# Reshaping a nanobody against a cupin protein

The target is a cupin domain-containing protein from Actinomycetes, possibly one domain of it: MSYPESVYFGDTGETIATLRPATGEADILMESGVRVSYLTTAAQSAGEFGLYRWDFGDQATGPAPHFHRSISESFFVLSGIVTLFDGAQEHETGPGDFLFVPKGGIHSFRNDHGPASMLILFTPGAPREGYFELLGEVAAGRLAFTPEEWVAICKDNDQFYPDTAPR

The binder is a nanobody, numbered sequentially along its chain, and starts as: EVQLVESGGGLVQPGGSLRLSCVGSGRNFELYPMGWYRQAPGQEPEFLARIWISGNTKYADSVKGRFTISRDLAKSTVYLQMDYLKPEDTAVYYCNAESIFFNGEAWGQGTQVTVSS

A model of the two together, with the target as the first chain:
């Protein structure tokens, strides 16, 4: 494997880096106390990746086991304890622990032990912001769907629930 | 917030049948994957069956072929049909709605099933 082909051809480089301070406000605040910060979106990275900080509150939350068909997903724990499901078993993970989920990999995450924080990386980038914002509105009780509508929304957001996934 | 109430438990002879019901309520209840678990005294909870909104199902090997999960969306109810019951099936049976909206999962209070002659 070699490096990708060059796409920047200037001679001196550009002053175009963007800092996101840790003290900034989250982009989403969910009723459960979850805060999501958009560190780099697919739009900002030209589709190369998406990177989010996920800060759990006191309430234990997380998705049911699921998988993605177009993106990989990685978790890096920053603080507290995050229960990460790898498709076979649950792991109570702490700061510095990392889970890589390839496309098709069954996974879930949950803060069974109070507040926690992690990074979520998606490769390639995808428009996950709208999906996370939608989840926040549904959790707050401001949106409702028929089963047919929900299945379509999940498909449009690359969210698939396995028939055989253990709890 | 989703709330669940089980019913249909009771005393049954070995080889008999029971149908458990789980009535759910709350916003978007019909979207949740629903499951059944059981717990005998001094044992860990055991997964039995799950049904997704697609209609797909999964069963634990211990009950495959004897238990059937189904749902009636119009009645907001999930069923567990239990056939060929054995004394080993004696337990408290719980239904569960899995979290899909980052709002936590929900459990019922349980219904007792006793299989004895």

All structures and binding changes described here are model predictions, not laboratory observations.

## Mutant 1

With binder replacements N28→Y/T57→R/K58→N/N96→W, spread over all three CDR loops, computed binding goes down. Neither the mutant nor the starting design settles into a reliable pose, so no contacts explain the drop. The starting design remains the template, the best design so far and the basis of the next mutant.

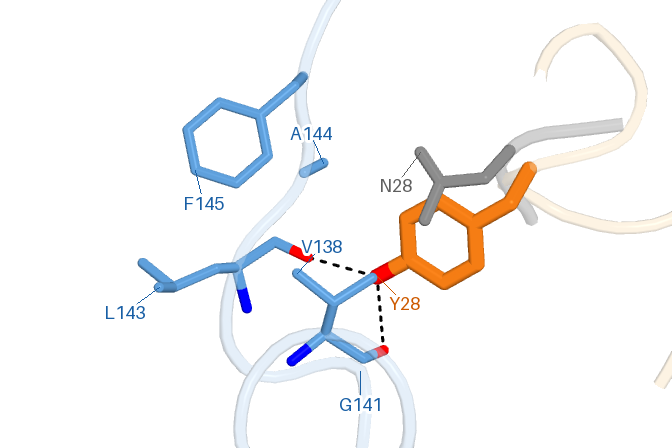
Binder N28→Y near target V138, G141 and F145, with the old side chain gray, the new one orange and target residues blue. The close-ups each come from a single predicted structure, whose polar contacts are dashed; a bond that most other predictions lack is treated as absent in the text.

## Mutant 2

N56→R/F101→L/F102→P is predicted to be harmful. It adds a positive charge to CDR2 and strips two aromatic rings from CDR3, where proline also restricts the backbone. The binder's placement stays uncertain, leaving the cause open, and the template is kept.

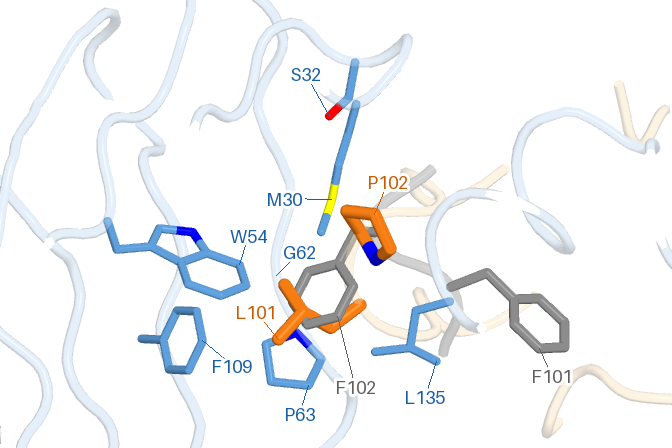
Binder F101→L/F102→P near target M30, W54, P63 and L135.

## Mutant 3

For F101→L/E105→K, computed binding goes down. CDR3 gets a smaller hydrophobic side chain and a reversed charge, but without a dependable pose neither can be tied to the loss. Both are dropped.

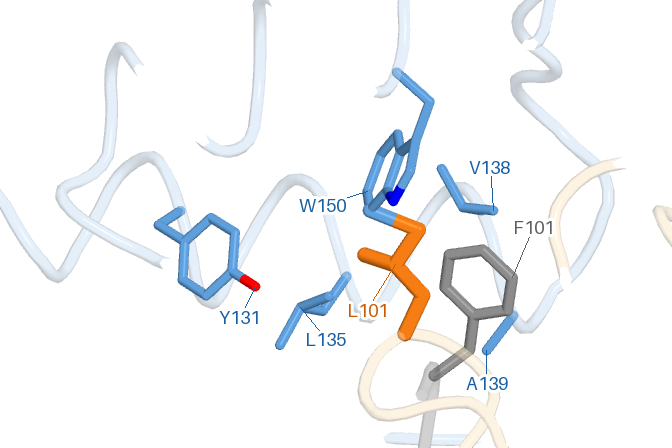
Binder F101→L near target Y131, L135, V138 and W150.

## Mutant 4

The prediction for R27→N/L31→M/E98→K is that it is harmful. CDR1 loses a positive charge and gains a flexible methionine, while a CDR3 acid becomes a base. Again there is no trustworthy interface to interpret, and the template stands.

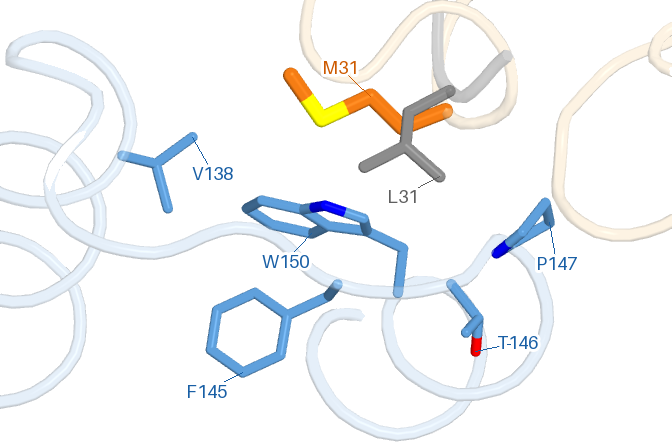
Binder L31→M near target V138, F145, P147 and W150.

## Mutant 5

I53→V/K58→Y/I100→L makes computed binding go up, and a credible pose emerges. In CDR2, V53 rests against target P147 and V151, a nonpolar helix surface suited to a small hydrophobic residue, and Y58 grazes target T164 and A165. In CDR3, L100 lightly meets target G62, W150 and Y161. Their separate contributions are unknown, and all three enter the new template.

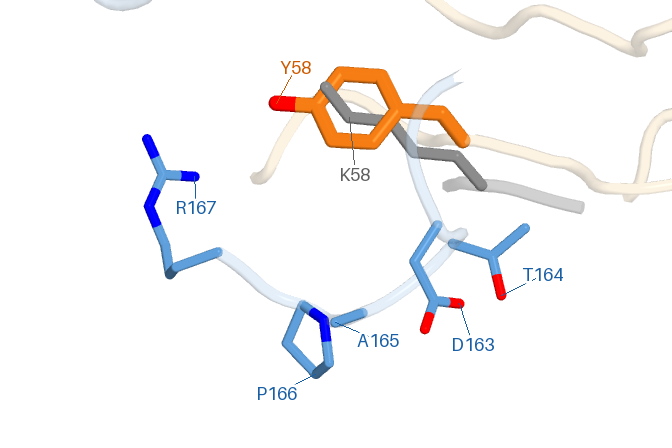
Binder K58→Y near target D163, T164, A165 and P166.

## Mutant 6

F102→I is predicted to be very harmful. In the template, this CDR3 phenylalanine nestles against target M30, W54, F109 and L135, and its backbone hydrogen-bonds to target S32. With isoleucine, the pose becomes unreliable. In this template, a shorter, branched side chain probably cannot stand in for the ring, so F102 stays.

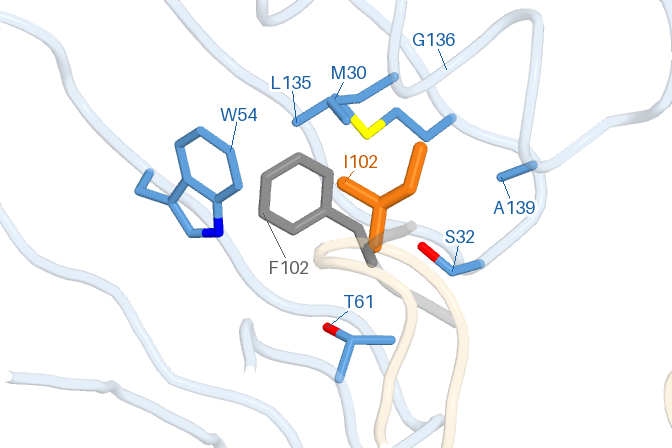
Binder F102→I near target M30, S32, W54 and L135.

## Mutant 7

Computed binding goes down sharply with N28→R/L100→F. The template's N28, in CDR1, hydrogen-bonds to the backbone of target V138, while L100 only skims target G62, W150 and Y161. The mutant has no well-defined pose. A long arginine may miss that hydrogen bond, or the ring may crowd CDR3, and neither is kept.

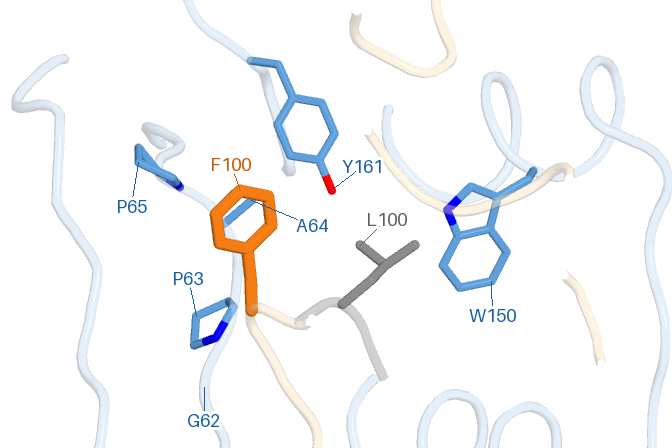
Binder L100→F, laid onto the earlier design's pose, near target G62, P63, W150 and Y161.

## Mutant 8

N103→G, in CDR3, is predicted to be helpful. The asparagine makes only glancing contact with target Q59 through G62 and A139, and glycine merely brushes target T61. The gains lie nearby: binder L100 forms a backbone-to-backbone hydrogen bond with target G62, and binder F102 now lies against target W150. Glycine's flexibility probably lets the loop reseat itself. This mutant becomes the template.

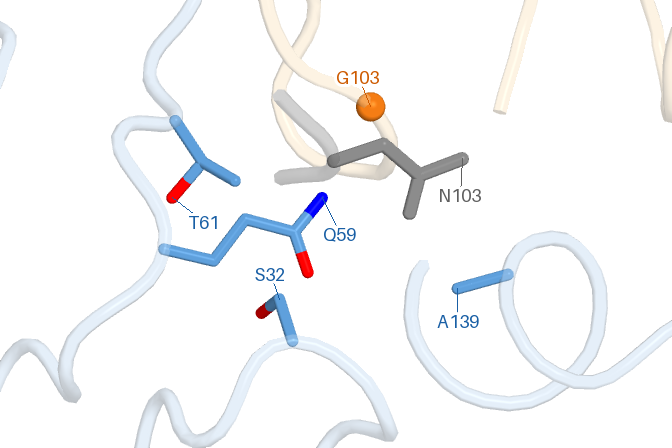
Binder N103→G near target S32, Q59, T61 and A139.

## Mutant 9

With F101→L/F102→I, computed binding goes down steeply. In the template, F101 sits among target W54, P63, F109, Y131 and L135, and F102 covers target L135, V138, A139 and W150. The mutant has no convincing pose. Shrinking both side chains may leave too little hydrophobic contact to hold this template in place, and the rings are retained.

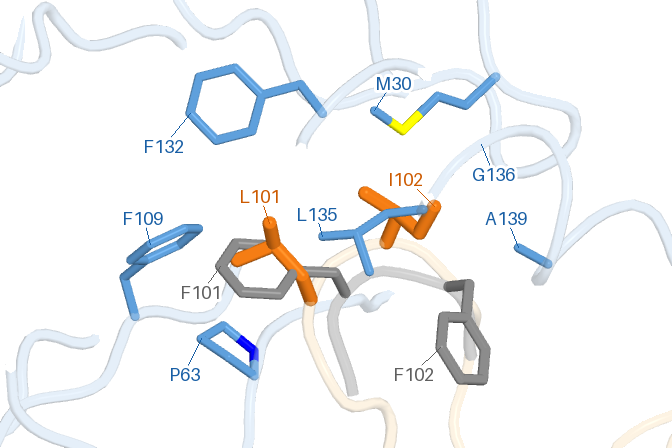
Binder F101→L/F102→I near target M30, P63, F109 and L135.

## Mutant 10

L100→Y/F101→L is predicted to be strongly harmful. It enlarges the residue whose backbone pairs with target G62 and removes the ring lying against target W54, F109 and Y131. No reliable pose remains. Either replacement could unsettle CDR3, and the template is unchanged.

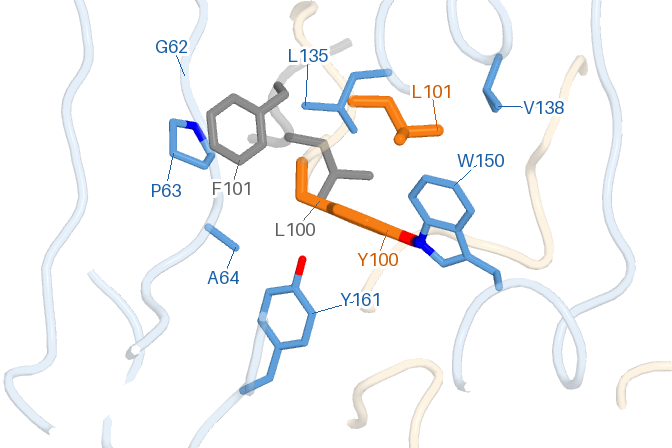
Binder L100→Y/F101→L near target G62, L135, W150 and Y161.

## Mutant 11

For S54→V/T57→V/S99→F/L100→I, computed binding goes down a long way. The template's S54 and T57, in CDR2, make only faint contact with target V151 and D163, respectively. S99 hydrogen-bonds to the backbone of target G62 and A64, and L100 to that of G62. Phenylalanine removes the S99 hydroxyl and adds bulk beside this target loop, a possible reason the pose becomes uncertain. All four are discarded.

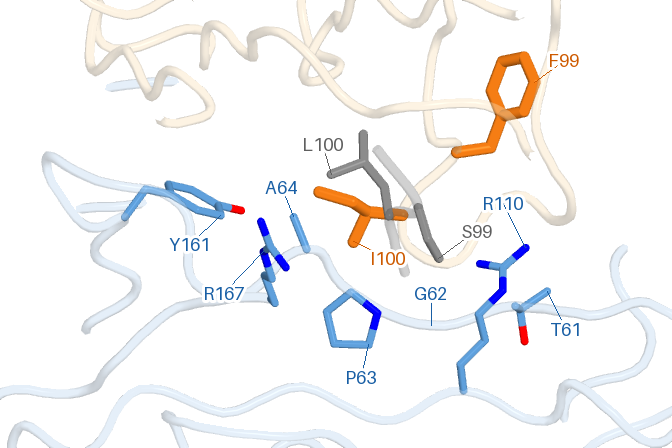
Binder S99→F/L100→I near target G62, P63, A64 and Y161.

## Mutant 12

S54→L/N56→R/F101→L/F102→I makes computed binding go up greatly. Where S54 only grazes target V151, L54 presses against target P147, E148 and V151. N56 has no lasting partner, whereas R56 forms a salt bridge with target D163.

CDR3 rearranges. L101 takes over target L135, V138 and W150 from F102, while I102 lies against target M30 and pairs its backbone with target G62. Binder L100 gains packing and a backbone hydrogen bond with target W150, and binder L31 reaches target P147. Binder V53, L73 and S99 give up contacts with target V151, P147 and G62, respectively.

Mutant 9 has the same CDR3 replacements on the same template, so the CDR2 pair accounts for the difference between these mutants, perhaps by anchoring the binder while CDR3 finds another fit. All four pass into the template.

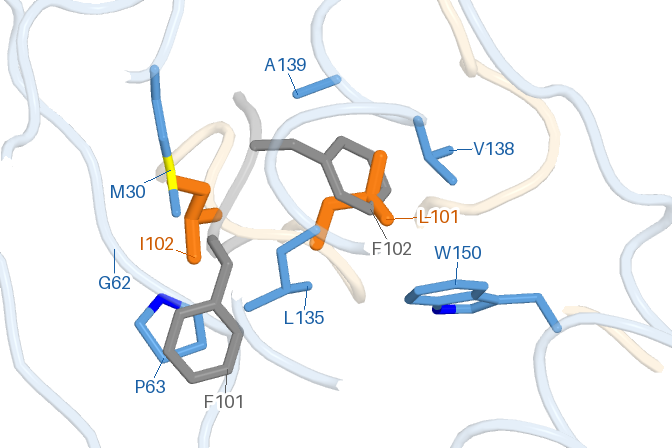
Binder F101→L/F102→I near target M30, G62, L135 and W150.

## Mutant 13

R50→K/Y58→R/L101→F is predicted to be severely harmful. In CDR2, K50 loses arginine's light touch on target A165 and P166, while R58 keeps tyrosine's contact with target T164 and adds D163. F101 trades target V138 and W150 for M30, W54, P63 and F109, keeping L135.

Meanwhile, binder L100 loses its backbone hydrogen bonds to target W150 and Y161, and framework residue F47 leaves target P166. These losses may outweigh the new packing, though no single replacement can be blamed. The template is kept.

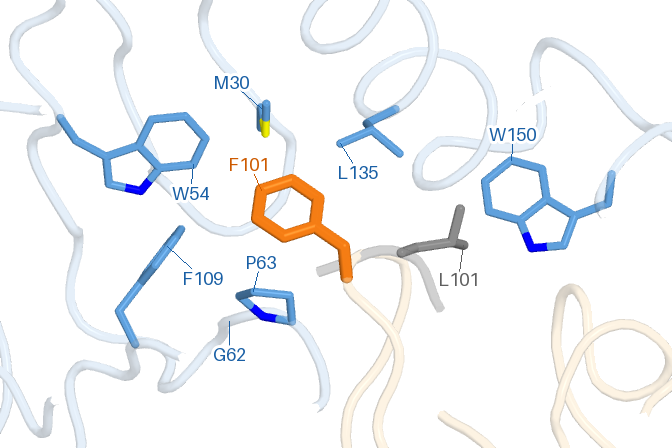
Binder L101→F near target M30, W54, F109, L135 and W150.

## Mutant 14

Computed binding goes down heavily with R27→H/N28→P/G104→A, and the pose is no longer dependable. The template's R27, in CDR1, forms a salt bridge with target E31 and hydrogen-bonds to the backbone of target A139 and A140. Histidine is shorter and mostly uncharged, and proline cannot reproduce N28's hydrogen bond to target V138. In CDR3, alanine may also strain G104's backbone pairing with target G62. None is carried forward.

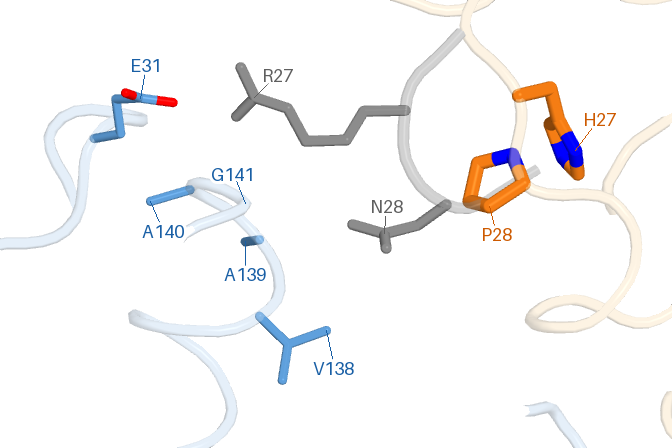
Binder R27→H/N28→P, laid onto the earlier design's pose, near target E31, V138, A139 and A140.

## Mutant 15

N28→W alone is predicted to be very harmful. Bulky tryptophan replaces the small amide that hydrogen-bonds to the backbone of target V138, and the pose becomes uncertain. The site probably needs a compact hydrogen-bond donor, consistent with the earlier tyrosine, arginine and proline mutants. N28 stays.

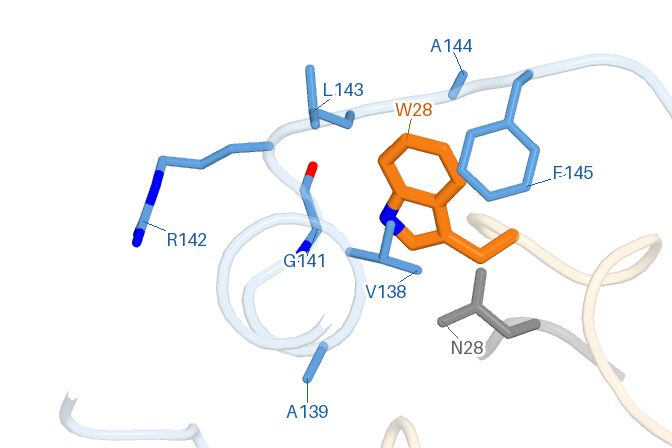
Binder N28→W near target V138, A139, G141 and F145.

## Mutant 16

With E30→D/P33→I, both in CDR1, computed binding goes up. D30 lies against target P147, as the longer glutamate does. P33 has no persistent target contact, while I33 just reaches target A64 and Y161. These small differences do not clearly explain the gain, and both replacements are kept.

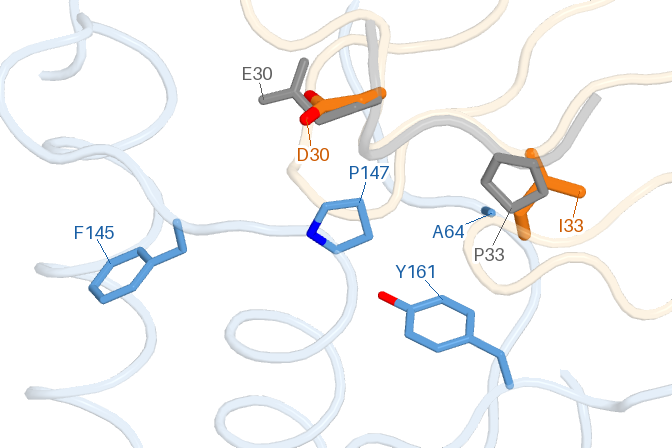
Binder E30→D/P33→I near target A64, F145, P147 and Y161.

## What the predictions favor

Mutant 16 is the best design overall, with a confidently modelled interface and computed binding far above the start: EVQLVESGGGLVQPGGSLRLSCVGSGRNFDLYIMGWYRQAPGQEPEFLARIWVLGRTYYADSVKGRFTISRDLAKSTVYLQMDYLKPEDTAVYYCNAESLLIGGEAWGQGTQVTVSS

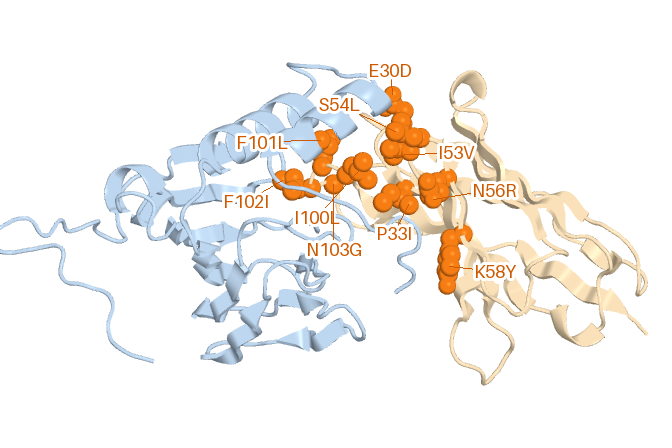
The whole final complex, with the target pale blue, the binder pale orange and side chains that differ from the start as orange spheres.

The predictions favor hydrophobic side chains against the target's helices: binder L31, V53 and L54 around target P147, and binder L100 and L101 against target W150. Binder I102 covers target M30 and W54. Leucine at 101 and isoleucine at 102 are favored only in the design that also gains L54 and R56.

CDR3 appears to need close backbone contact. Binder S99, I102 and G104 pair with the target loop at G62 and A64, and a flexible glycine is preferred at binder position 103. Binder W52, Y58 and F47 add aromatic packing on target Y161, T164 and P166, respectively, and binder R50 hydrogen-bonds to the backbone of target A165.

Complementary charges complete the modelled interface: binder R27 with target E31, binder R56 with target D163, binder E98 with target R167, and binder E105 with target R110 and R167. Binder N28 supplies a compact donor for the backbone of target V138.

The clearest things to avoid are bulk at binder position 28 and shrinking F102 without support elsewhere. Aromatic rings at 99 or 100 and reversed charges at 98 or 105 also look unfavorable, although they appear only alongside other replacements.